# Substitutions in a nanobody designed against YbeY

The target is endoribonuclease YbeY from Candidatus Uhrbacteria: MLKADWSNSPLSEKSQMEILREVSLILKIKKDLLVSLAFVSPAIIKKLNGNYRGKDKVTDVLSFPFINVDNLVGEVLVCLEQAKKQAEEFQHSLEEEITILLVHGLIHLFGFDHLKKLEAEKMFALQKKVLKKLDIDWEIPEAG

The starting nanobody, numbered sequentially along its chain, is: EVQLVESGGGLVQAGGSLRLSCVASGIVAGIFMRAWYRQPPGNERDWVATILITGTVYADSVKGRFTVSRDNAKNTLYLQMNSLEPEDTATYYCWDNPNRIWGQGTLVTVSS

Folding the sequences together gives this model.
């Protein structure tokens, strides 16, 4: 079962637990694994995106998997201000948009540790299944 | 390019203390997602501790004895090691997770 350390989360404890539970079930996580989940400013995420992804701009979510750590799988960072903009653009609540971004980040995080060869289509299908369990209709983005 | 330089290793008696430093250059994002690992003689590299945005996580073998701290102005990560045991003898490495970069290591020897 996934466990998380949360920083600056606007989500209720119930929503936090439901997200971790559904991601754990779909990824078939059998042992306790720790992830770090943090909500960061546009300045922080832009800096990280520039320094570590080569893209000097604000983004909505970044995932950083760890290596050779049995119980700590990685860190997911969400930009709350970007999530607010996207919630308005996509006409759903902020909580729904944050949930979409966290589920995406968590599934992506595990693609490097447990599903090294996971294709983008499989990742998006898992994401859609989790979001459906959380009562969120999500459209898979056009694949490039 | 990111570079990491560890220092502070040396010889210490069992029960003693040391503080290791990891100075980073070329990093502009701060000291998050950095970790300490150690490699005992003749063994694999083991995880020791990781500093995250949410806090610091430690391996069970070092909890309560080792403490990570940081100085963002100096871009330096510290490892305070107390109550050292001979089993803590290893080369200690700093790891920057986002760039996947190791430092050169610093040797810690704990004598009986």
């Amino acid at each position: 079962m996934l466990k998380a350390d949360w920083s600056n989360s606007p989500l209720s404890e119930k929503s936090q637990m439901e997200i971790l539970r559904e991601v754990s079930l779909i990824l078939k996580i059998k042992k306790d694994l720790l992830v770090s989940l943090a909500f960061v400013s546009p300045a922080i995420i832009k800096k990280l995106n520039g320094n570590y992804r080569g893209k000097d701009k604000v983004t909505d979510v970044l995932s950083f998997p760890f290596i050779n750590v049995d119980n700590l799988v990685g860190e997911v960072l969400v930009c709350l201000e970007q999530a607010k903009k996207q919630a308005e653009e996509f006409q759903h609540s902020l909580e729904e948009e944050i949930t979409i971004l966290l589920v995406h980040g968590l599934i992506h995080l595990f693609g490097f540790d447990h599903l090294k060869k996971l294709e983008a289509e499989k990742m998006f299908a898992l994401q859609k299944k989790v979001l459906k369990k959380l009562d969120i209709d999500w459209e898979i983005p056009e694949a490039g | 390019e990111v570079q990491l330089v560890e220092s502070g290793g040396g010889l210490v008696q069992a029960g003693g203390s040391l503080r290791l430093s990891c100075v980073a250059s070329g990093i502009v994002a701060g000291i998050f997602m950095r970790a300490w690992y150690r490699q005992p003689p003749g063994n694999e590299r083991d995880w020791v501790a990781t500093i995250l945005i949410t806090g610091t996580v430690y391996a069970d073998s070092v909890k309560g004895r080792f403490t990570v701290s940081r100085d963002n102005a100096k871009n330096t990560l510290y490892l305070q090691m107390n109550s050292l045991e001979p089993e803590d003898t290893a080369t200690y490495y700093c790891w920057d997770n986002p760039n996947r970069i190791w430092g050169q290591g610093t040797l810690v020897t704990v004598s009986s």

All structures here are predicted, and every effect on binding is judged from those models rather than measured.

1. We begin with P98R in CDR3, which is predicted to weaken binding greatly. The proline lies against target Y52 and F64, whereas the arginine variant has no reliable docking arrangement. In this setting the loop may depend on proline's rigidity or compact shape.

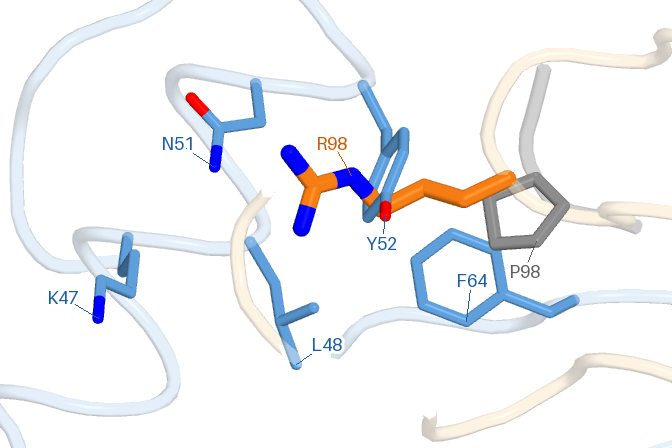
P98R overlaid on the earlier pose near target L48, Y52 and F64, with the old side chain gray, the new one orange and target residues blue. Here and below, any dashes link polar atoms that lie close in one sampled model; the description keeps to bonds found in a majority of the models.

2. D96E, also in CDR3, ranks far lower than the starting design. The aspartate only grazes target Y52, yet one extra methylene leaves the complex uncertain. So faint a contact does not explain the loss.

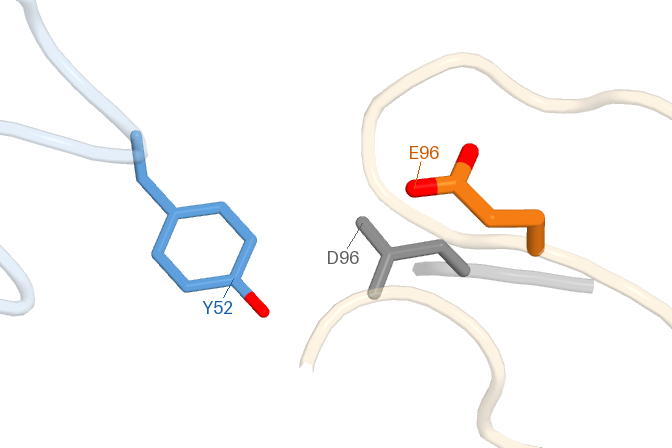
D96E beside target Y52.

3. R100V in CDR3 is expected to hurt badly. The arginine merely brushes target P65 and I67, but with valine the nanobody cannot be placed with confidence. A short, branched side chain might disturb the loop, though the contacts cannot tell us.

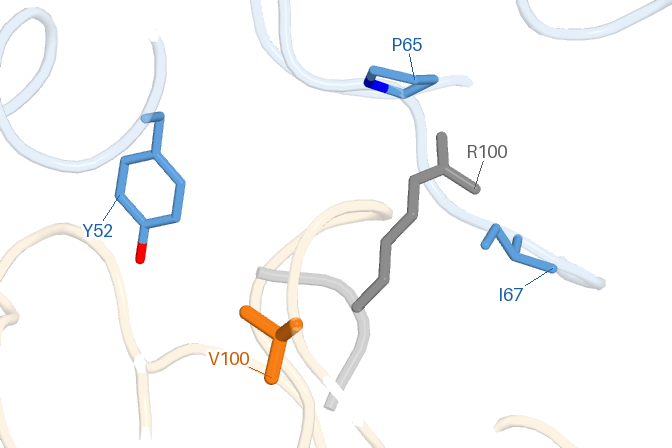
R100V with target Y52, P65 and I67.

4. With M33L in CDR1, predicted binding is about unchanged, so the starting design remains the running best. Leucine keeps methionine's contacts with target F64 and F66 and trades L48 for E75. This aromatic patch appears to accept either hydrophobic side chain.

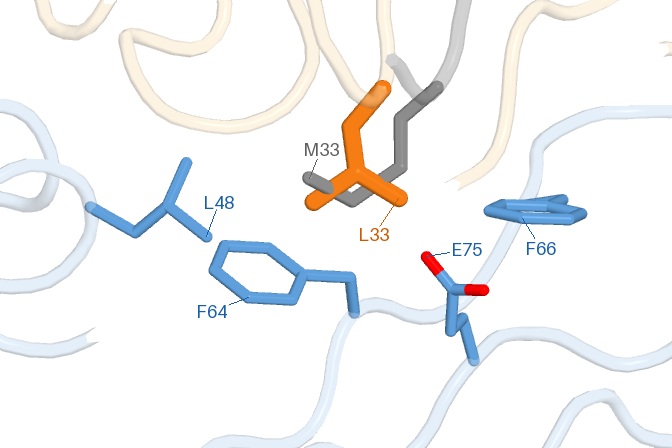
M33L among target L48, F64, F66 and E75.

5. A29P in CDR1 is predicted to strengthen binding and becomes the running best. Alanine rests against target K47, L48, N51 and Y52, while proline only skims K47. The gains lie elsewhere: binder F32 meets target Y52 and F64, and the backbone of binder T54 hydrogen-bonds to target E75, although binder M33 and P98 give up some contact. Proline probably acts by reshaping the loop.

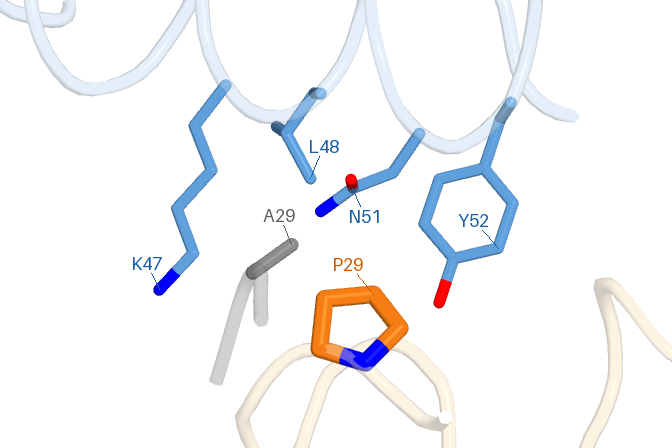
A29P beside target K47, L48, N51 and Y52.

6. The N97S variant, changed in CDR3, is predicted to bind far more weakly. Asparagine hydrogen-bonds to the backbone of target P65 and I67 and lies against F66. With serine, no dependable complex emerges, plausibly because its short hydroxyl cannot reproduce the amide's bonds.

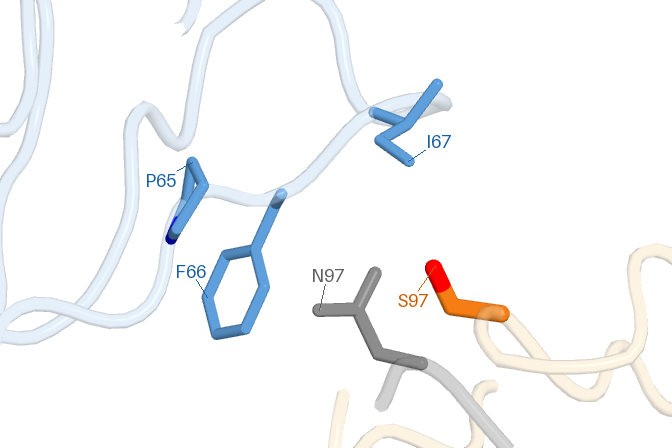
N97S with target P65, F66 and I67.

7. Together, P29D and M33I in CDR1 and N97D in CDR3 rank far lower. D29 hardly reaches target N51, I33 has no lasting contact, and D97 loses the bonds to the target backbone. Aspartate cannot donate hydrogen bonds as asparagine does, which makes N97D a suspect, but the three effects cannot be separated.

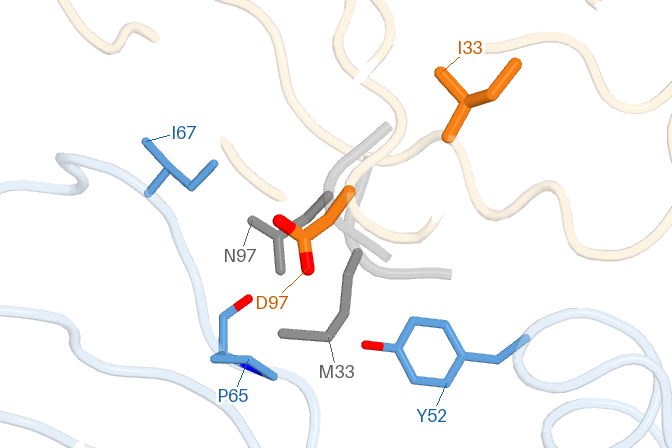
N97D and M33I near target Y52, P65 and I67, with the old binder overlaid on the new pose.

8. F32S in CDR1 is predicted to impair binding. Phenylalanine nestles among target L48, Y52, F64 and L77, while serine manages only a glancing contact with Y52. A small polar group presumably leaves that hydrophobic surface poorly covered.

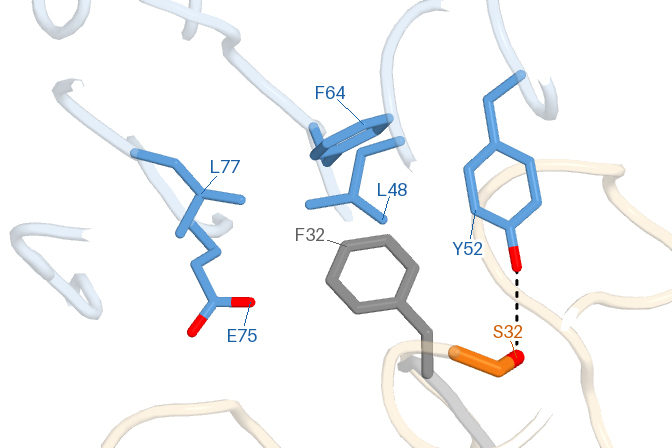
F32S among target L48, Y52, F64, E75 and L77.

9. Combining M33I in CDR1 with G55R and V57Y in CDR2 is expected to help, and all three enter the running best. I33 keeps target F64 and makes a backbone hydrogen bond to Y52. Where glycine had no steady partner, R55 lies along target D5 and hydrogen-bonds to S7 and the W6 backbone. Y57 retains valine's contact with target L34, reaches L72 and hydrogen-bonds to D5. The pose also shifts: binder F32 leaves target L48, Y52 and F64, and binder I31 and I53 move onto L48. Longer hydrogen-bond donors seem to suit the target strand around D5, but no single substitution can claim the gain.

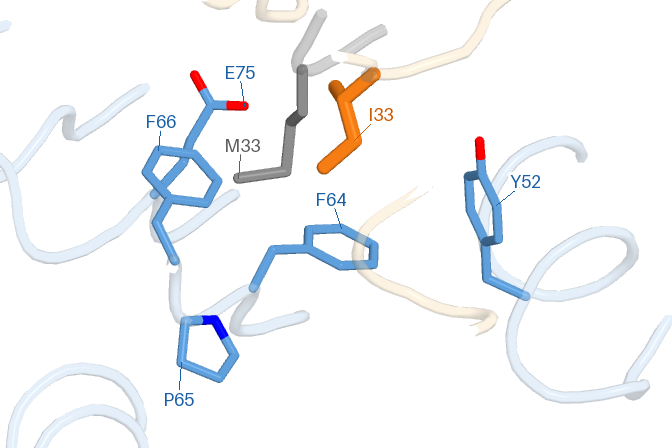
M33I with target Y52, F64, P65, F66 and E75.

10. I27T in CDR1, with I53F and Y57W in CDR2, is predicted to weaken binding sharply. Position 27 loses its contact with target N51, position 53 moves from target L48 and L77 to S7 and A38, and W57 keeps only L34. As the pose shifts, binder R55 loses its hydrogen bonds to target W6 and S7. The larger rings may fit poorly, though the cause is not isolated.

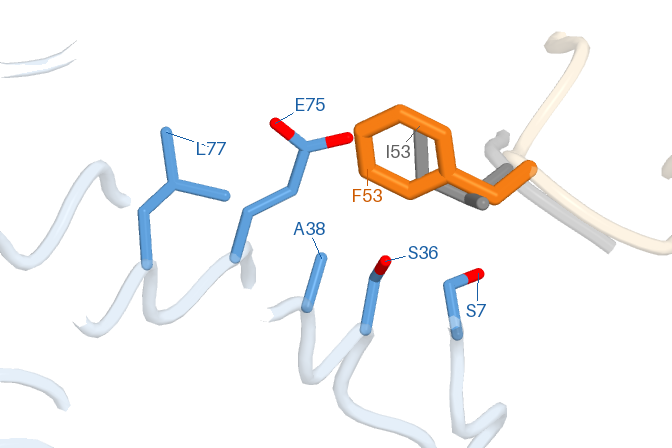
I53F near target S7, S36, A38, E75 and L77, with the old binder overlaid on the new pose.

11. P98R, tried again in CDR3, is now predicted to improve binding and is carried forward. Arginine gives up proline's contact with target F64, stays against Y52 and hydrogen-bonds to the N51 backbone. The backbone of binder I31 also bonds to target Y52, while binder D96 loses its bond there. The same substitution ranked far lower on the starting design, so the intervening changes have probably positioned the loop where arginine's reach is useful.

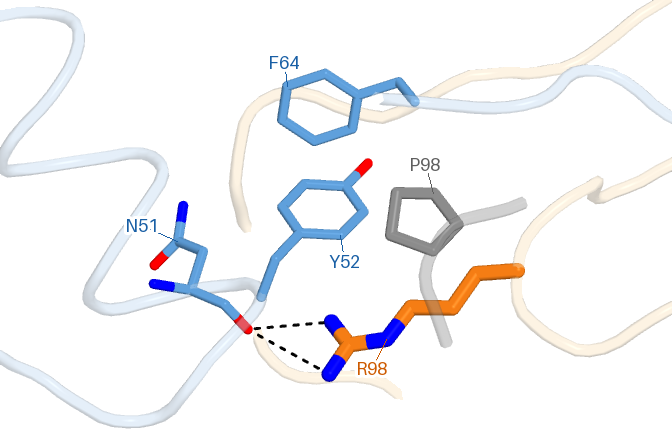
P98R with target N51, Y52 and F64.

12. A35W, at the end of CDR1, is expected to hurt severely. Both alanine and tryptophan touch target F66, so the larger ring adds no new partner. Meanwhile binder I33 loses target F64 and F66, and binder I31 loses its bond to Y52. The bulk likely pushes these neighbors away from the target.

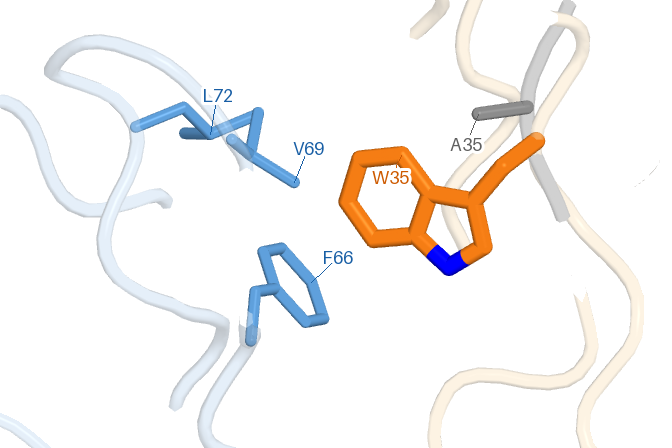
A35W near target F66, V69 and L72.

13. L52F in CDR2 ranks about level with the running best and is not kept. Phenylalanine preserves leucine's contacts with target F66 and E75 and adds L72 and G74. However, binder T50 loses target L72, and binder W95 loses F66 and N68, so gains and losses may cancel.

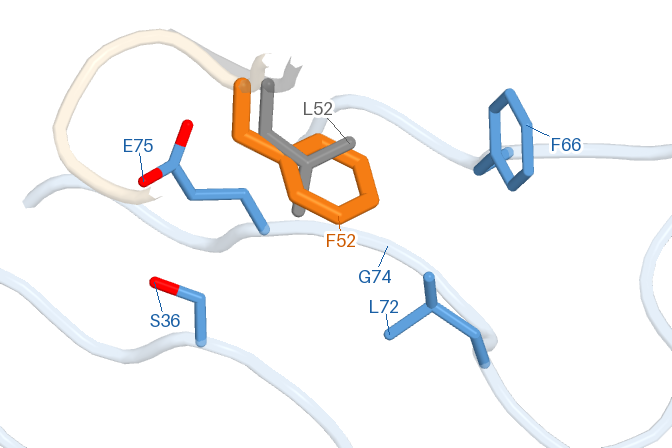
L52F among target S36, F66, L72, G74 and E75.

14. A variant carrying I31L and R34V in CDR1 and Y57A in CDR2 is predicted to bind much more weakly. L31 keeps the interactions with target L48 and Y52 and adds N51, and position 34 has no stable target contact before or after. A57 loses target D5 and L34 and scarcely reaches L72. That is the most visible loss, but the other substitutions may contribute.

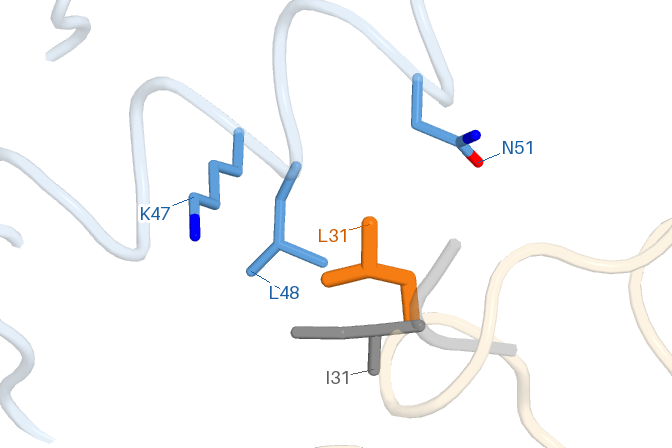
I31L beside target K47, L48 and N51.

15. Y57E in CDR2 is predicted to impair binding. Glutamate still touches target L34 and L72, but tyrosine's hydrogen bond to D5 gives way to a negative charge beside that aspartate. Losing the bond and the ring probably matters, and repulsion may add to the cost.

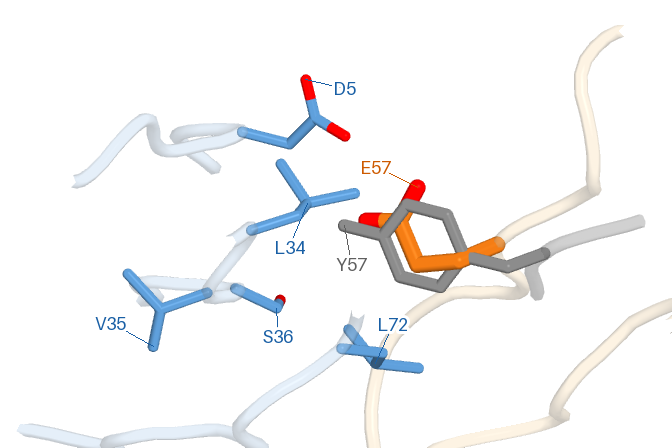
Y57E with target D5, L34, V35, S36 and L72.

16. Y57A on its own ranks lower than the running best. Alanine forfeits target D5 and L34 and only brushes L72, so predicted binding suffers even without a charge clash. The drop is smaller than in variant 14, suggesting that I31L, R34V or both add to the loss there.

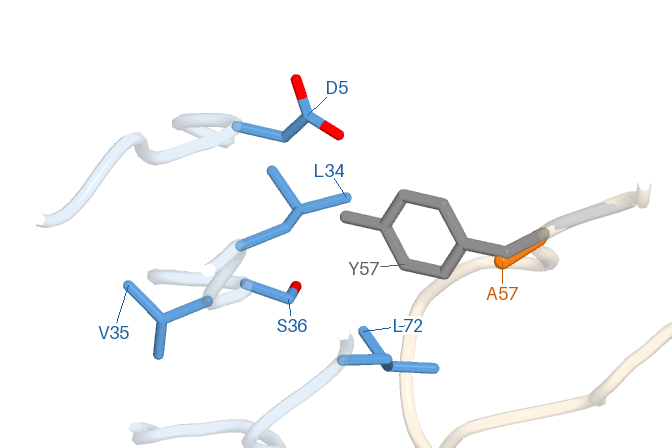
Y57A with target D5, L34, V35, S36 and L72.

The best design overall is variant 11, which carries A29P, M33I, G55R, V57Y and P98R. It ranks far higher than the start and has a confidently predicted interface: EVQLVESGGGLVQAGGSLRLSCVASGIVPGIFIRAWYRQPPGNERDWVATILITRTYYADSVKGRFTVSRDNAKNTLYLQMNSLEPEDTATYYCWDNRNRIWGQGTLVTVSS

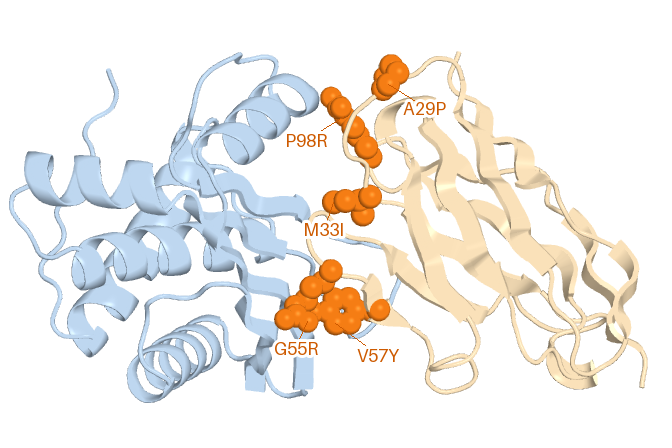
The final complex, with the target pale blue, the binder pale orange and side chains that differ from the start shown as orange spheres.

What does this target want? The predictions favor hydrophobic cover over target L48, F64, F66 and L77, supplied by binder I31, I33, L52 and I53, with a small alanine at 35. Around this core they favor well-placed hydrogen bonds: binder N97 to the backbone of target P65 and I67, binder I53 and T54 to target E75, and binder R55 to target W6 and S7. At binder position 57 they favor tyrosine, whose ring can cover target L34 and L72 while its hydroxyl can bond to D5. Proline at 29 appears to help through loop shape, and arginine at 98 is favored only after the CDR1 and CDR2 changes.

The predictions argue against bulk at binder position 35, alanine or glutamate at 57, and replacing N97. On the earlier designs where they are tested, they also disfavor F32S, D96E and R100V, and the last two show that even a residue with little target contact may be costly to change.